# Editing a minibinder against a squalene/phytoene synthase family protein

The starting design is a 67-residue minibinder that lays two helices across a mostly helical surface of its target, a squalene/phytoene synthase family protein from an Alphaproteobacteria bacterium.

Target: MGGQALSTCGQIVRDHDRDRFLLSMFAPPETREALWALFAYNHELAKTREVVSDSTLGLIRLQWWREAVWCVYENKAQPENAIIDALALAIKAHDLPRELFDTLAYAREFDLENVSPGNLEGLLNYADFTSTPLMKLAVKVTGNDPEMEPVYPVAVNYALAGILRAVPAHAGQGRCYLPEDLMVKHILTREKLFLFERQAGLPGLLAEIAGAQTIGVRPNNIFLKASSVLAGLYFKHLRARKYNIFDPQYALEPPFKALRLTLATKFITF

Starting design: MSPEEAERRFLAAYRRVVRFFFGGESGDSPNPMRDFLRLMDELDEAYEEFERTGDPSLLLEAIRRLE

Computed backbone of the complex, before any changes:
């Protein structure tokens, strides 16, 4: 069983979602093509705001993906697409539920609104909808029942860590997912954020969001365990930097990320 | 109202639903995420009917319910 040439989905994930490519290495080798199909699908949804010229075209693109997946479930003629072909195999092999794919697509419609969540609950809804369905699918692909695993807390922790770490990149794209009420509370503005201006309240706001993570989560599924460890490494790194995410003296990546993830996942239990 | 205008107003109302949910307003629903997904499926079905038939009737009904 050769891993010499990566499939189209494997190449997409390696090139555009390296964290999930790394995480897939903890899964059984025979499940990796299905995982990469899921993650490639997720990547195509996630990039919608970046690749369309306006929000209506973004909605049409997201609808196209939902309908392409629906064709698989209805045994209709599928569009010619390498990701859909791989998804069809994964769906049939693992009995994957359609509604999880739909949820991922609906969540990305929020990206097209160019606004922040109004409060922390809204941010947590976004984190849940963009992360939990994907993790449920991955748990099912890797051989466990998502209902018997702590998928929600792992998935939301993972998404929150990603959102916090992505604040500078999002600001460069004119995007902000920091809750509006927390920005008011900490005396922040989007205009200063988009100009990369220092705002004294930003570390406190980020710490408050990080405080919404669920502590002490103990998944049994190896993919969830690795995902939880990686999220924890990111939260630890942010905390060690005192949430000064615009400070050019600090790397955005935890040092020795791959090694630390391996050691914590395979040799240290929660 | 023209089909084009009905479509435009429907899409504006549709996008307001998305902003409302992720704005953190759950209302009184005991399961607001399930209610959101059900509403999105209903709106998607209404739009698919419009695409198939050109008849904006379901879009106009959805606009009235959402406004």
């Amino acid at each position: 069983m050769g891993g010499q040439a990566l499939s189209t989905c494997g190449q997409i994930v390696r090139d555009h979602d390296r964290d999930r490519f790394l995480l897939s290495m903890f899964a059984p080798p025979e499940t990796r093509e299905a995982l990469w199909a899921l993650f490639a699908y997720n990547h195509e949804l996630a990039k919608t705001r970046e690749v369309v010229s306006d929000s209506t075209l973004g909605l049409i693109r997201l609808q196209w993906w939902r309908e392409a997946v629906w064709c698989v479930y209805e045994n209709k003629a599928q569009p010619e697409n390498a990701i859909i072909d791989a998804l069809a195999l994964a769906i049939k092999a693992h009995d994957l539920p359609r509604e999880l794919f739909d949820t991922l697509a609906y969540a990305r419609e929020f990206d097209l609104e160019n606004v922040s969540p109004g409060n922390l609950e809204g941010l947590l809804n976004y984190a849940d909808f963009t992360s939990t369905p994907l993790m449920k699918l991955a748990v099912k692909v890797t051989g466990n029942d998502p209902e018997m695993e702590p998928v929600y807390p792992v998935a939301v922790n993972y998404a929150l860590a990603g959102i916090l770490r992505a604040v500078p990149a999002h600001a460069g794209q004119g995007r902000c997912y920091l809750p509006e009420d927390l920005m008011v509370k900490h005396i922040l503005t989007r205009e200063k954020l988009f100009l990369f201006e220092r705002q004294a309240g930003l570390p406190g706001l980020l710490a408050e969001i990080a405080g919404a993570q669920t502590i002490g989560v103990r998944p049994n599924n190896i993919f969830l365990k690795a995902s939880s460890v990686l999220a924890g490494l990111y939260f630890k790194h942010l905390r060690a930097r005192k949430y000064n995410i615009f400070d050019p003296q600090y790397a955005l990546e935890p040092p020795f990320k791959a090694l630390r993830l391996t050691l914590a996942t395979k040799f240290i239990t929660f | 109202m023209s089909p084009e205008e009905a479509e435009r107003r429907f899409l504006a109302a549709y996008r307001r639903v998305v902003r409302f949910f992720f704005g953190g307003e759950s209302g009184d629903s005991p399961n607001p995420m399930r209610d959101f997904l059900r509403l999105m499926d209903e709106l998607d079905e209404a739009y698919e009917e419009f695409e198939r038939t050109g008849d904006p009737s379901l879009l106009l009904e959805a606009i009235r319910r959402l406004e």

All structures and binding effects here come from computation, not measurement.

The binder's first helix sets Val18, Phe21 and Phe22 against a patch containing the target's Phe110, Tyr126 and Phe129, while Arg15 and Arg19 form salt bridges with target Glu113. From the second helix, Met33 and Phe36 meet target Phe129, and Leu37 and Met40 meet target Tyr106.

Each design is made from, and compared with, the best so far, called the incumbent. The binder residues discussed are numbered 51 or lower, and the target residues 55 or higher.

## 1. Arg19→Lys, Glu51→Tyr

What happens when lysine replaces Arg19, paired with target Glu113, and tyrosine replaces Glu51, which grazes target Gln63?

The edits are predicted to be harmless but bring no gain, so the starting design stays. Neither new residue holds a contact, suggesting that this salt bridge is dispensable.

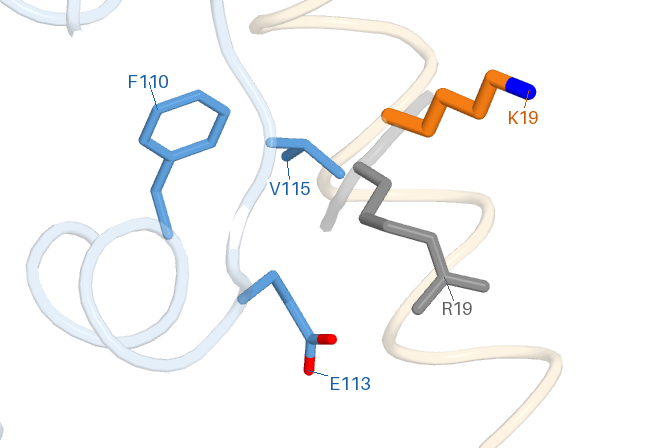
Arg19→Lys near target Glu113 and Val115, with the old side chain gray, the new one orange and target residues blue. Dashes in these pictures mark polar contacts in a single prediction; the description keeps to bonds found in a majority of the models.

## 2. Gly27→Ser, Asp44→Tyr, Glu48→Arg

Gly27 lies in a loop without a steady partner, Asp44 pairs with target Arg66, and Glu48 sits near target Glu67. How does replacing all three fare?

This design ranks far better and becomes the incumbent. Tyr44 rests against target Gln63, Glu67 and Trp70, hydrogen-bonding to the first two. Arg48 forms a salt bridge with Glu67, while Ser27 stays free. Broader packing and the switch from repulsion to attraction could both contribute.

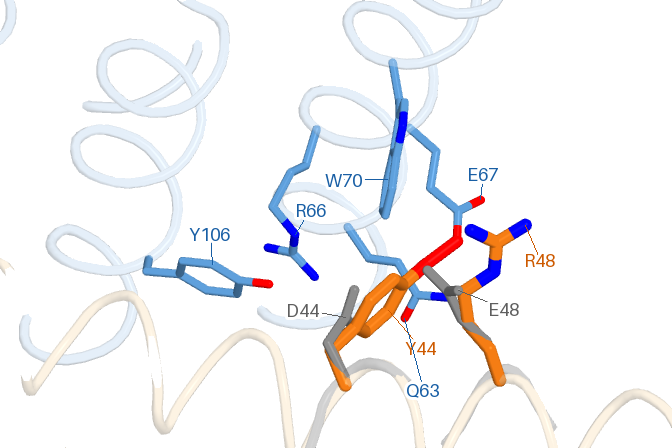
Asp44→Tyr and Glu48→Arg near target Gln63, Arg66, Glu67 and Trp70.

## 3. Val18→Arg, Met40→Val, Tyr44→Gln

Val18 touches target Glu109 and Phe110, Met40 touches Tyr106, and Tyr44 reaches Gln63, Glu67 and Trp70. Do arginine, valine and glutamine suit these sites?

Together they are expected to reduce affinity, and are dropped. Arg18 gains salt bridges to target Glu109 and Glu113, but binder Arg15 loses its own. Val40 and Gln44 both touch Tyr106. Giving up the tyrosine's contacts may outweigh the new charge pairs.

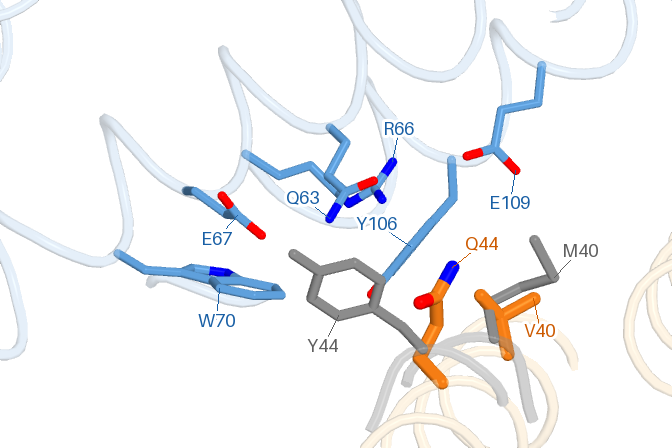
Tyr44→Gln and Met40→Val near target Gln63, Glu67, Trp70 and Tyr106.

## 4. Pro32→Phe, Met40→Lys, Tyr44→Leu

What follows from editing Pro32, which brushes target Phe129, along with Met40 on Tyr106 and Tyr44 beside Trp70?

The combination is computed to be strongly unfavorable and is discarded. No reliable bound arrangement emerges, so explanations are tentative: lysine brings charge to a packing site, and leucine cannot make tyrosine's hydrogen bonds.

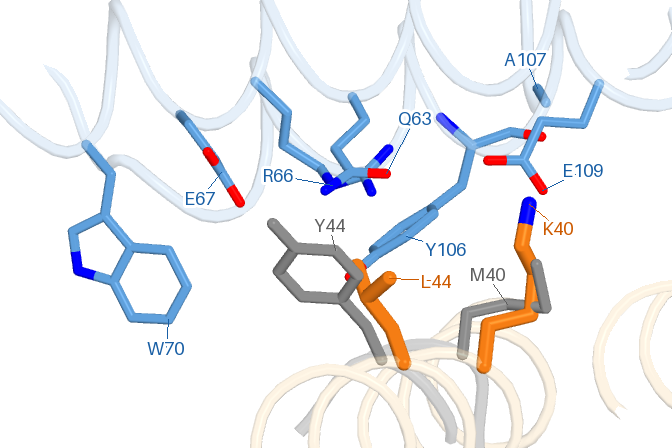
Tyr44→Leu and Met40→Lys, overlaid on the incumbent's pose near target Glu67, Trp70 and Tyr106.

## 5. Arg19→Lys, Asp41→Glu

Arg19 contacts target Glu113 and Val115, while Asp41 hydrogen-bonds to Tyr106 near Asp102. Do edits that preserve both charges matter?

The ranking hardly moves, and the incumbent stays. Lys19 again lets go of the target. Glu41 leans on Tyr106 but remains near Asp102, so any repulsion there probably persists.

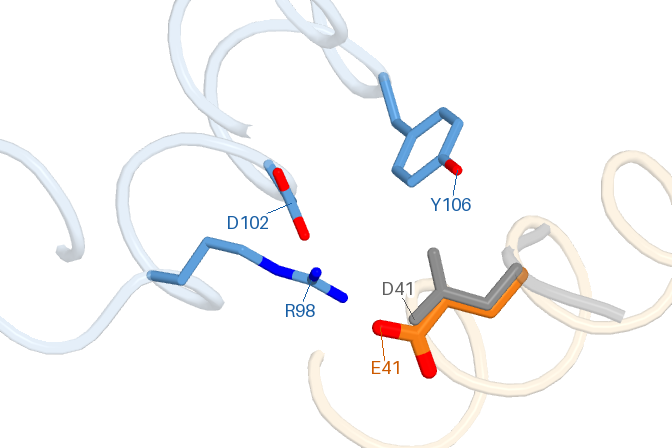
Asp41→Glu near target Asp102 and Tyr106.

## 6. Phe22→Met, Glu45→Thr, Glu51→Phe

Phe22 nestles among target Phe110, Asn125, Tyr126 and Phe129, whereas Glu45 and Glu51 only skim Trp70 and Gln63, respectively. What do these three edits do?

They are computed to be roughly neutral and are not kept. Met22 retains the ring's partners, Thr45 skims Trp70, and Phe51 finds no lasting contact. A flexible hydrophobic chain can apparently stand in for the ring in this setting.

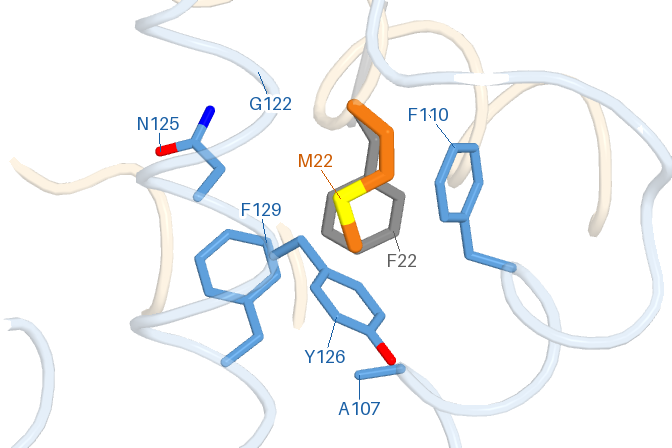
Phe22→Met among target Phe110, Asn125, Tyr126 and Phe129.

## 7. Arg15→Asn, Phe22→Met

What if that same edit in the aromatic patch accompanies asparagine in place of Arg15, which bonds to target Ser55 and Glu113?

The pair ranks worse and is set aside. Asn15 offers Glu113 a hydrogen bond instead of a salt bridge, and Met22 trades target Asn125 and Phe129 for Val115 and Pro117. Since methionine is tolerated in design 6, losing Arg15 is the likelier cause, though it is not isolated.

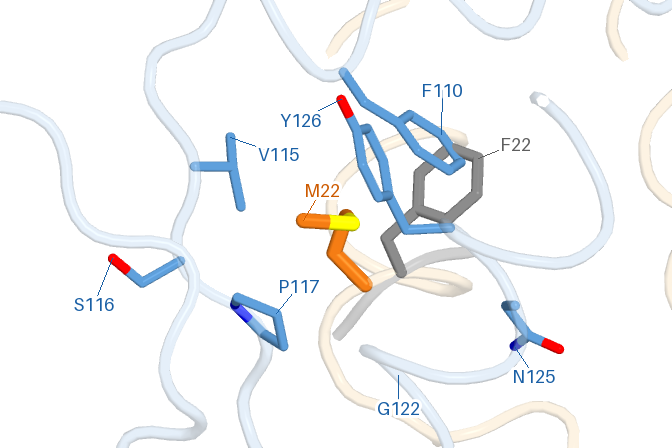
Phe22→Met near target Phe110, Val115, Pro117 and Tyr126.

## 8. Val18→Ala, Phe22→Tyr, Tyr44→Met

Val18 and Phe22 share target Phe110, and Tyr44 hydrogen-bonds to Gln63 and Glu67. How do alanine, tyrosine and methionine compare?

They are predicted to destabilize the complex greatly, leaving the incumbent in place. The binder's position is uncertain. Alanine may leave a gap, the added hydroxyl may be awkward to bury, and methionine lacks the old hydrogen-bonding group.

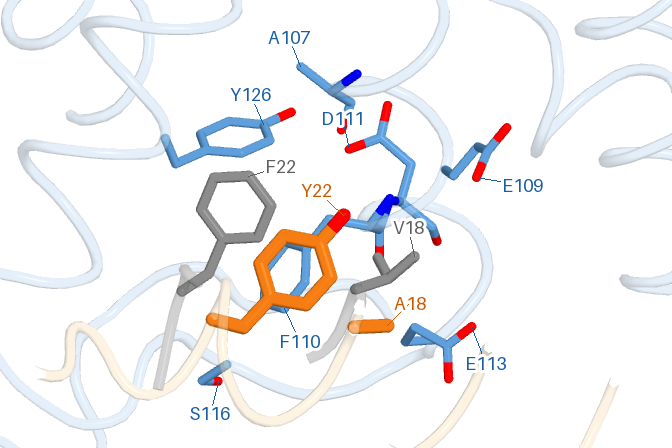
Phe22→Tyr and Val18→Ala, overlaid on the incumbent's pose near target Glu109, Phe110 and Tyr126.

## 9. Gly23→Ala, Glu45→Asp

Gly23 makes a backbone hydrogen bond with target Gly118, and Glu45 grazes Trp70. What comes of adding a carbon to one and removing a carbon from the other?

The edits are predicted to be harmful and are rejected. Asp45 still grazes Trp70, but Ala23 loses the backbone bond. Its methyl group may hinder a close approach to the target's loop.

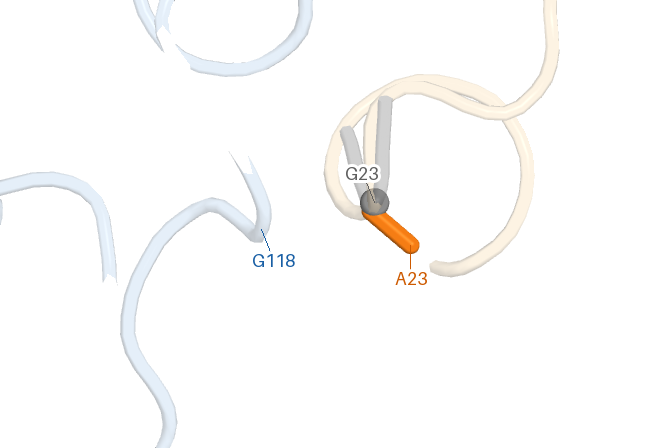
Gly23→Ala beside target Gly118.

## 10. Met33→Glu, Glu45→Phe

Met33 lies against target Thr103, Asp128, Phe129 and Pro133, with Glu45 at the fringe by Trp70. Can glutamate and phenylalanine take their places?

The design ranks far worse and is abandoned. Its placement cannot be trusted, but burying an acid beside target Asp128 would plausibly cost both lost hydration and charge repulsion.

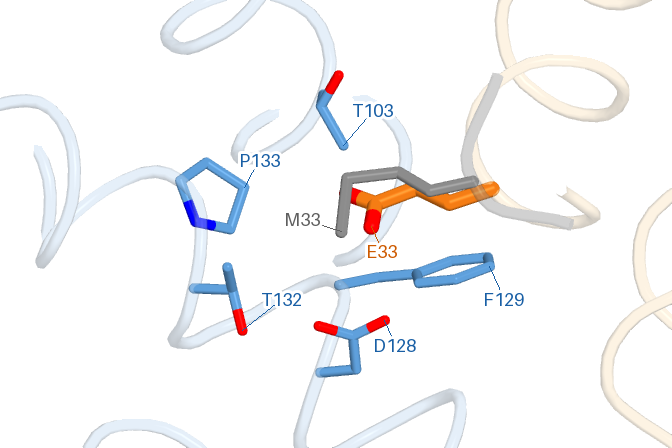
Met33→Glu, overlaid on the incumbent's pose near target Thr103, Asp128, Phe129 and Pro133.

## 11. Arg19→Leu, Phe21→Asp

How does the complex respond when leucine replaces Arg19, at target Glu113 and Val115, and aspartate replaces Phe21, on Phe129?

These edits are expected to reduce affinity sharply, so the incumbent holds. No dependable contacts can be assigned. Because designs 1 and 5 tolerate losing Arg19's contacts, suspicion falls mainly on exchanging an aromatic ring for a small acid.

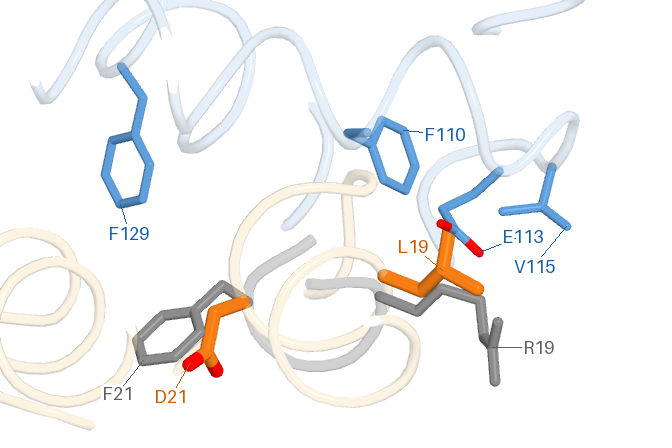
Arg19→Leu and Phe21→Asp, overlaid on the incumbent's pose near target Glu113, Val115 and Phe129.

## 12. Arg19→Met, Met33→Lys, Phe36→Arg

Arg19 pairs with target Glu113, Met33 touches Asp128 and Phe129, and Phe36 covers Tyr106, Ala107 and Phe129. What if positive charge leaves the first site and enters the other two?

The result is computed to be highly unfavorable and is not retained. The docking is unresolved, but two charges probably substitute poorly for hydrophobic packing, even with Asp128 nearby.

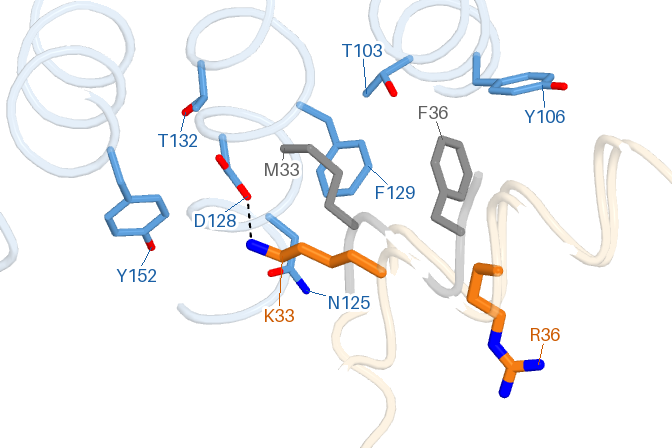
Met33→Lys and Phe36→Arg with target Tyr106, Asp128 and Phe129.

## 13. Tyr14→Val, Val18→Leu

Tyr14 hydrogen-bonds to target Glu109, and Val18 touches Glu109 and Phe110. What is the effect of shrinking one and enlarging the other?

The pair is expected to enhance affinity, making this the new incumbent. Val14 only brushes Glu109, while Leu18 keeps valine's partners and adds Glu113. In the binder's loop, Ser26 and Ser27 gain hydrogen bonds to target Asn125 and Glu121, respectively. Tyr44 now lies against target Arg66, Tyr106 and Glu109. Leucine may fill the surface better beside a smaller neighbor, but neither edit can be credited alone.

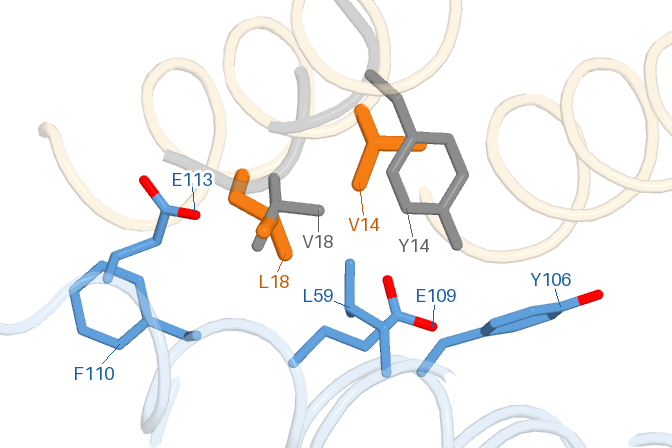
Val18→Leu and Tyr14→Val near target Glu109, Phe110 and Glu113.

## 14. Pro32→Asp, Arg48→Met

In this incumbent, Pro32 rests on target Phe129 and Arg48 scarcely reaches Glu67. How do aspartate and methionine perform?

They are predicted to be very harmful and are dropped. No convincing bound structure results. Aspartate may be a poor neighbor for the aromatic ring, and methionine removes any remaining attraction to Glu67.

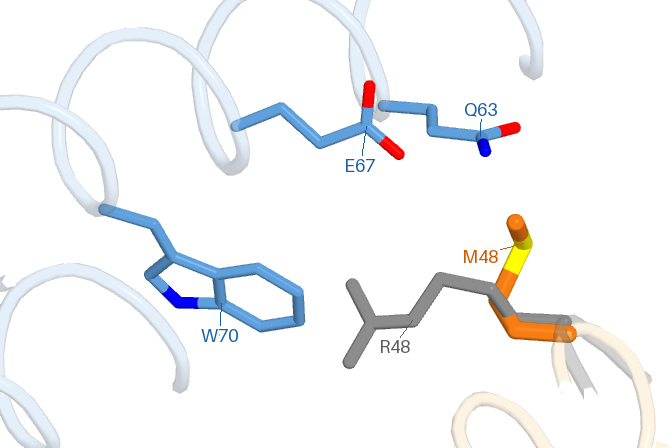
Arg48→Met, overlaid on the incumbent's pose near target Gln63, Glu67 and Trp70.

## 15. Pro32→Gln, Phe36→Ile, Met40→Ile

Pro32 touches target Phe129, Met40 touches Tyr106, and Phe36 spans both. Can glutamine and two isoleucines serve here?

A large destabilization is predicted, and the incumbent stands. With the binding geometry in doubt, the cause is open. Shape may matter as well as hydrophobicity, since branched isoleucine has neither phenylalanine's flat face nor methionine's reach.

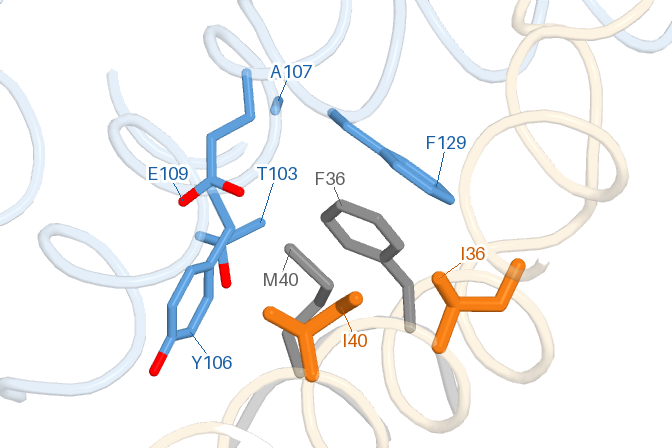
Phe36→Ile and Met40→Ile, overlaid on the incumbent's pose near target Tyr106, Ala107 and Phe129.

## 16. Leu18→Phe, Tyr44→Asp

Leu18 contacts target Glu109, Phe110 and Glu113, and Tyr44 hydrogen-bonds to Glu109. What happens with a ring at 18 and the original aspartate at 44?

This design ranks far worse and goes no further. Its contacts cannot be established. Phenylalanine may crowd the site, while aspartate gives up the tyrosine's packing and could repel Glu109.

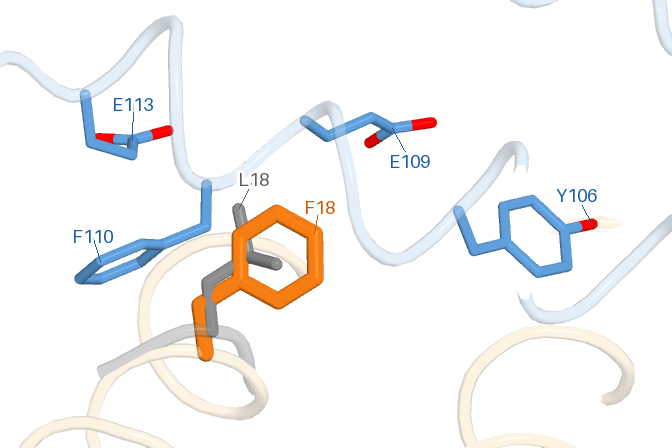
Leu18→Phe with target Glu109, Phe110 and Glu113.

## 17. Ser27→Pro, Pro32→Arg

Ser27 hydrogen-bonds through its backbone to target Glu121, and Pro32 meets Phe129. What if the loop gains a proline while the helix trades one for arginine?

The edits are computed to be strongly unfavorable and are discarded. The binder shifts, neither new residue holds a contact, and Ser26 also loses its bond to Glu121. Moving a rigid proline may reshape the loop and the start of the second helix.

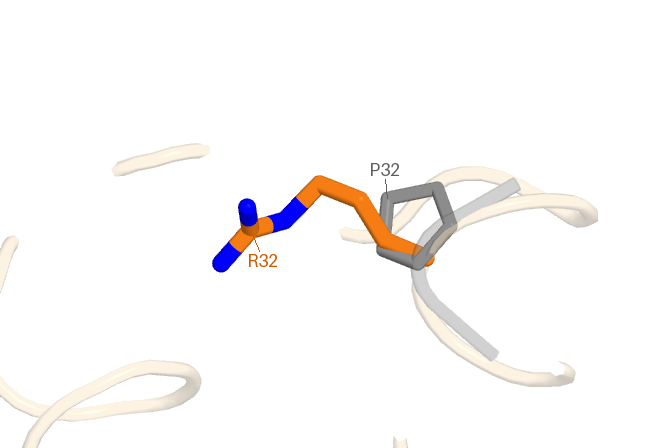
Pro32→Arg, with the old binder overlaid on the new pose.

## 18. Val14→Tyr, Phe22→Gln, Phe36→Ile

Val14 grazes target Glu109, while Phe22 and Phe36 both contact Phe129. What follows from restoring Tyr14 and replacing both rings?

Affinity is expected to fall steeply, so the incumbent remains. No trustworthy arrangement is found, but polar glutamine and smaller isoleucine probably cover the target's aromatic patch poorly.

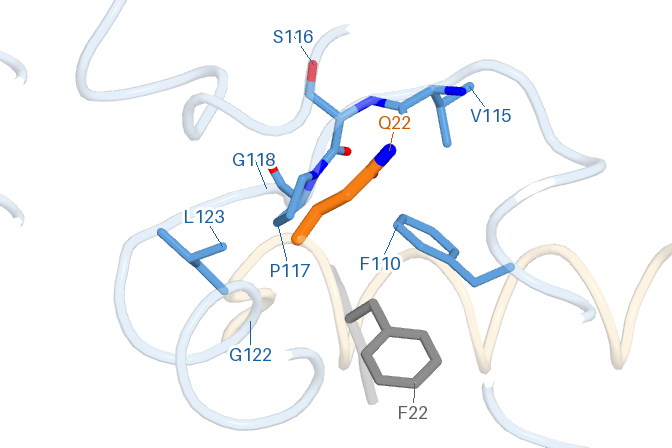
Phe22→Gln, overlaid on the incumbent's pose near target Phe110, Val115 and Pro117.

## What the target wants from a binder

Design 13 is the best overall and ranks far better than the start, with a confidently predicted interface. It carries Tyr14→Val, Val18→Leu, Gly27→Ser, Asp44→Tyr and Glu48→Arg.

Final design: MSPEEAERRFLAAVRRVLRFFFGGESSDSPNPMRDFLRLMDELYEAYREFERTGDPSLLLEAIRRLE

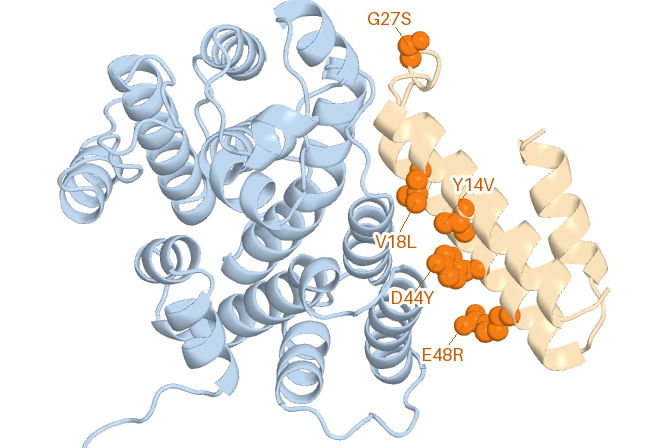
The final complex, with the target pale blue, the binder pale orange and side chains that differ from the start as orange spheres.

Because the edits come in groups, preferences at single positions are inferences. The predictions favor hydrophobic cover for the target's Tyr106, Phe110, Tyr126 and Phe129. On the binder, that means leucine at 18 and 37, phenylalanine at 21 and 36, phenylalanine or sometimes methionine at 22, proline at 32, and methionine at 33 and 40.

Around this core, they favor Tyr44 for packing and hydrogen bonding, Arg15 opposite target Glu113, Gly23 against target Gly118, and a loop able to hydrogen-bond to target Glu121 and Asn125. Arginine appears preferable to an acid at binder position 48, while 19 tolerates lysine and 51 accepts aromatic rings.

The predictions argue against putting charge into the hydrophobic core, replacing its rings with small or polar side chains, and moving proline into the loop.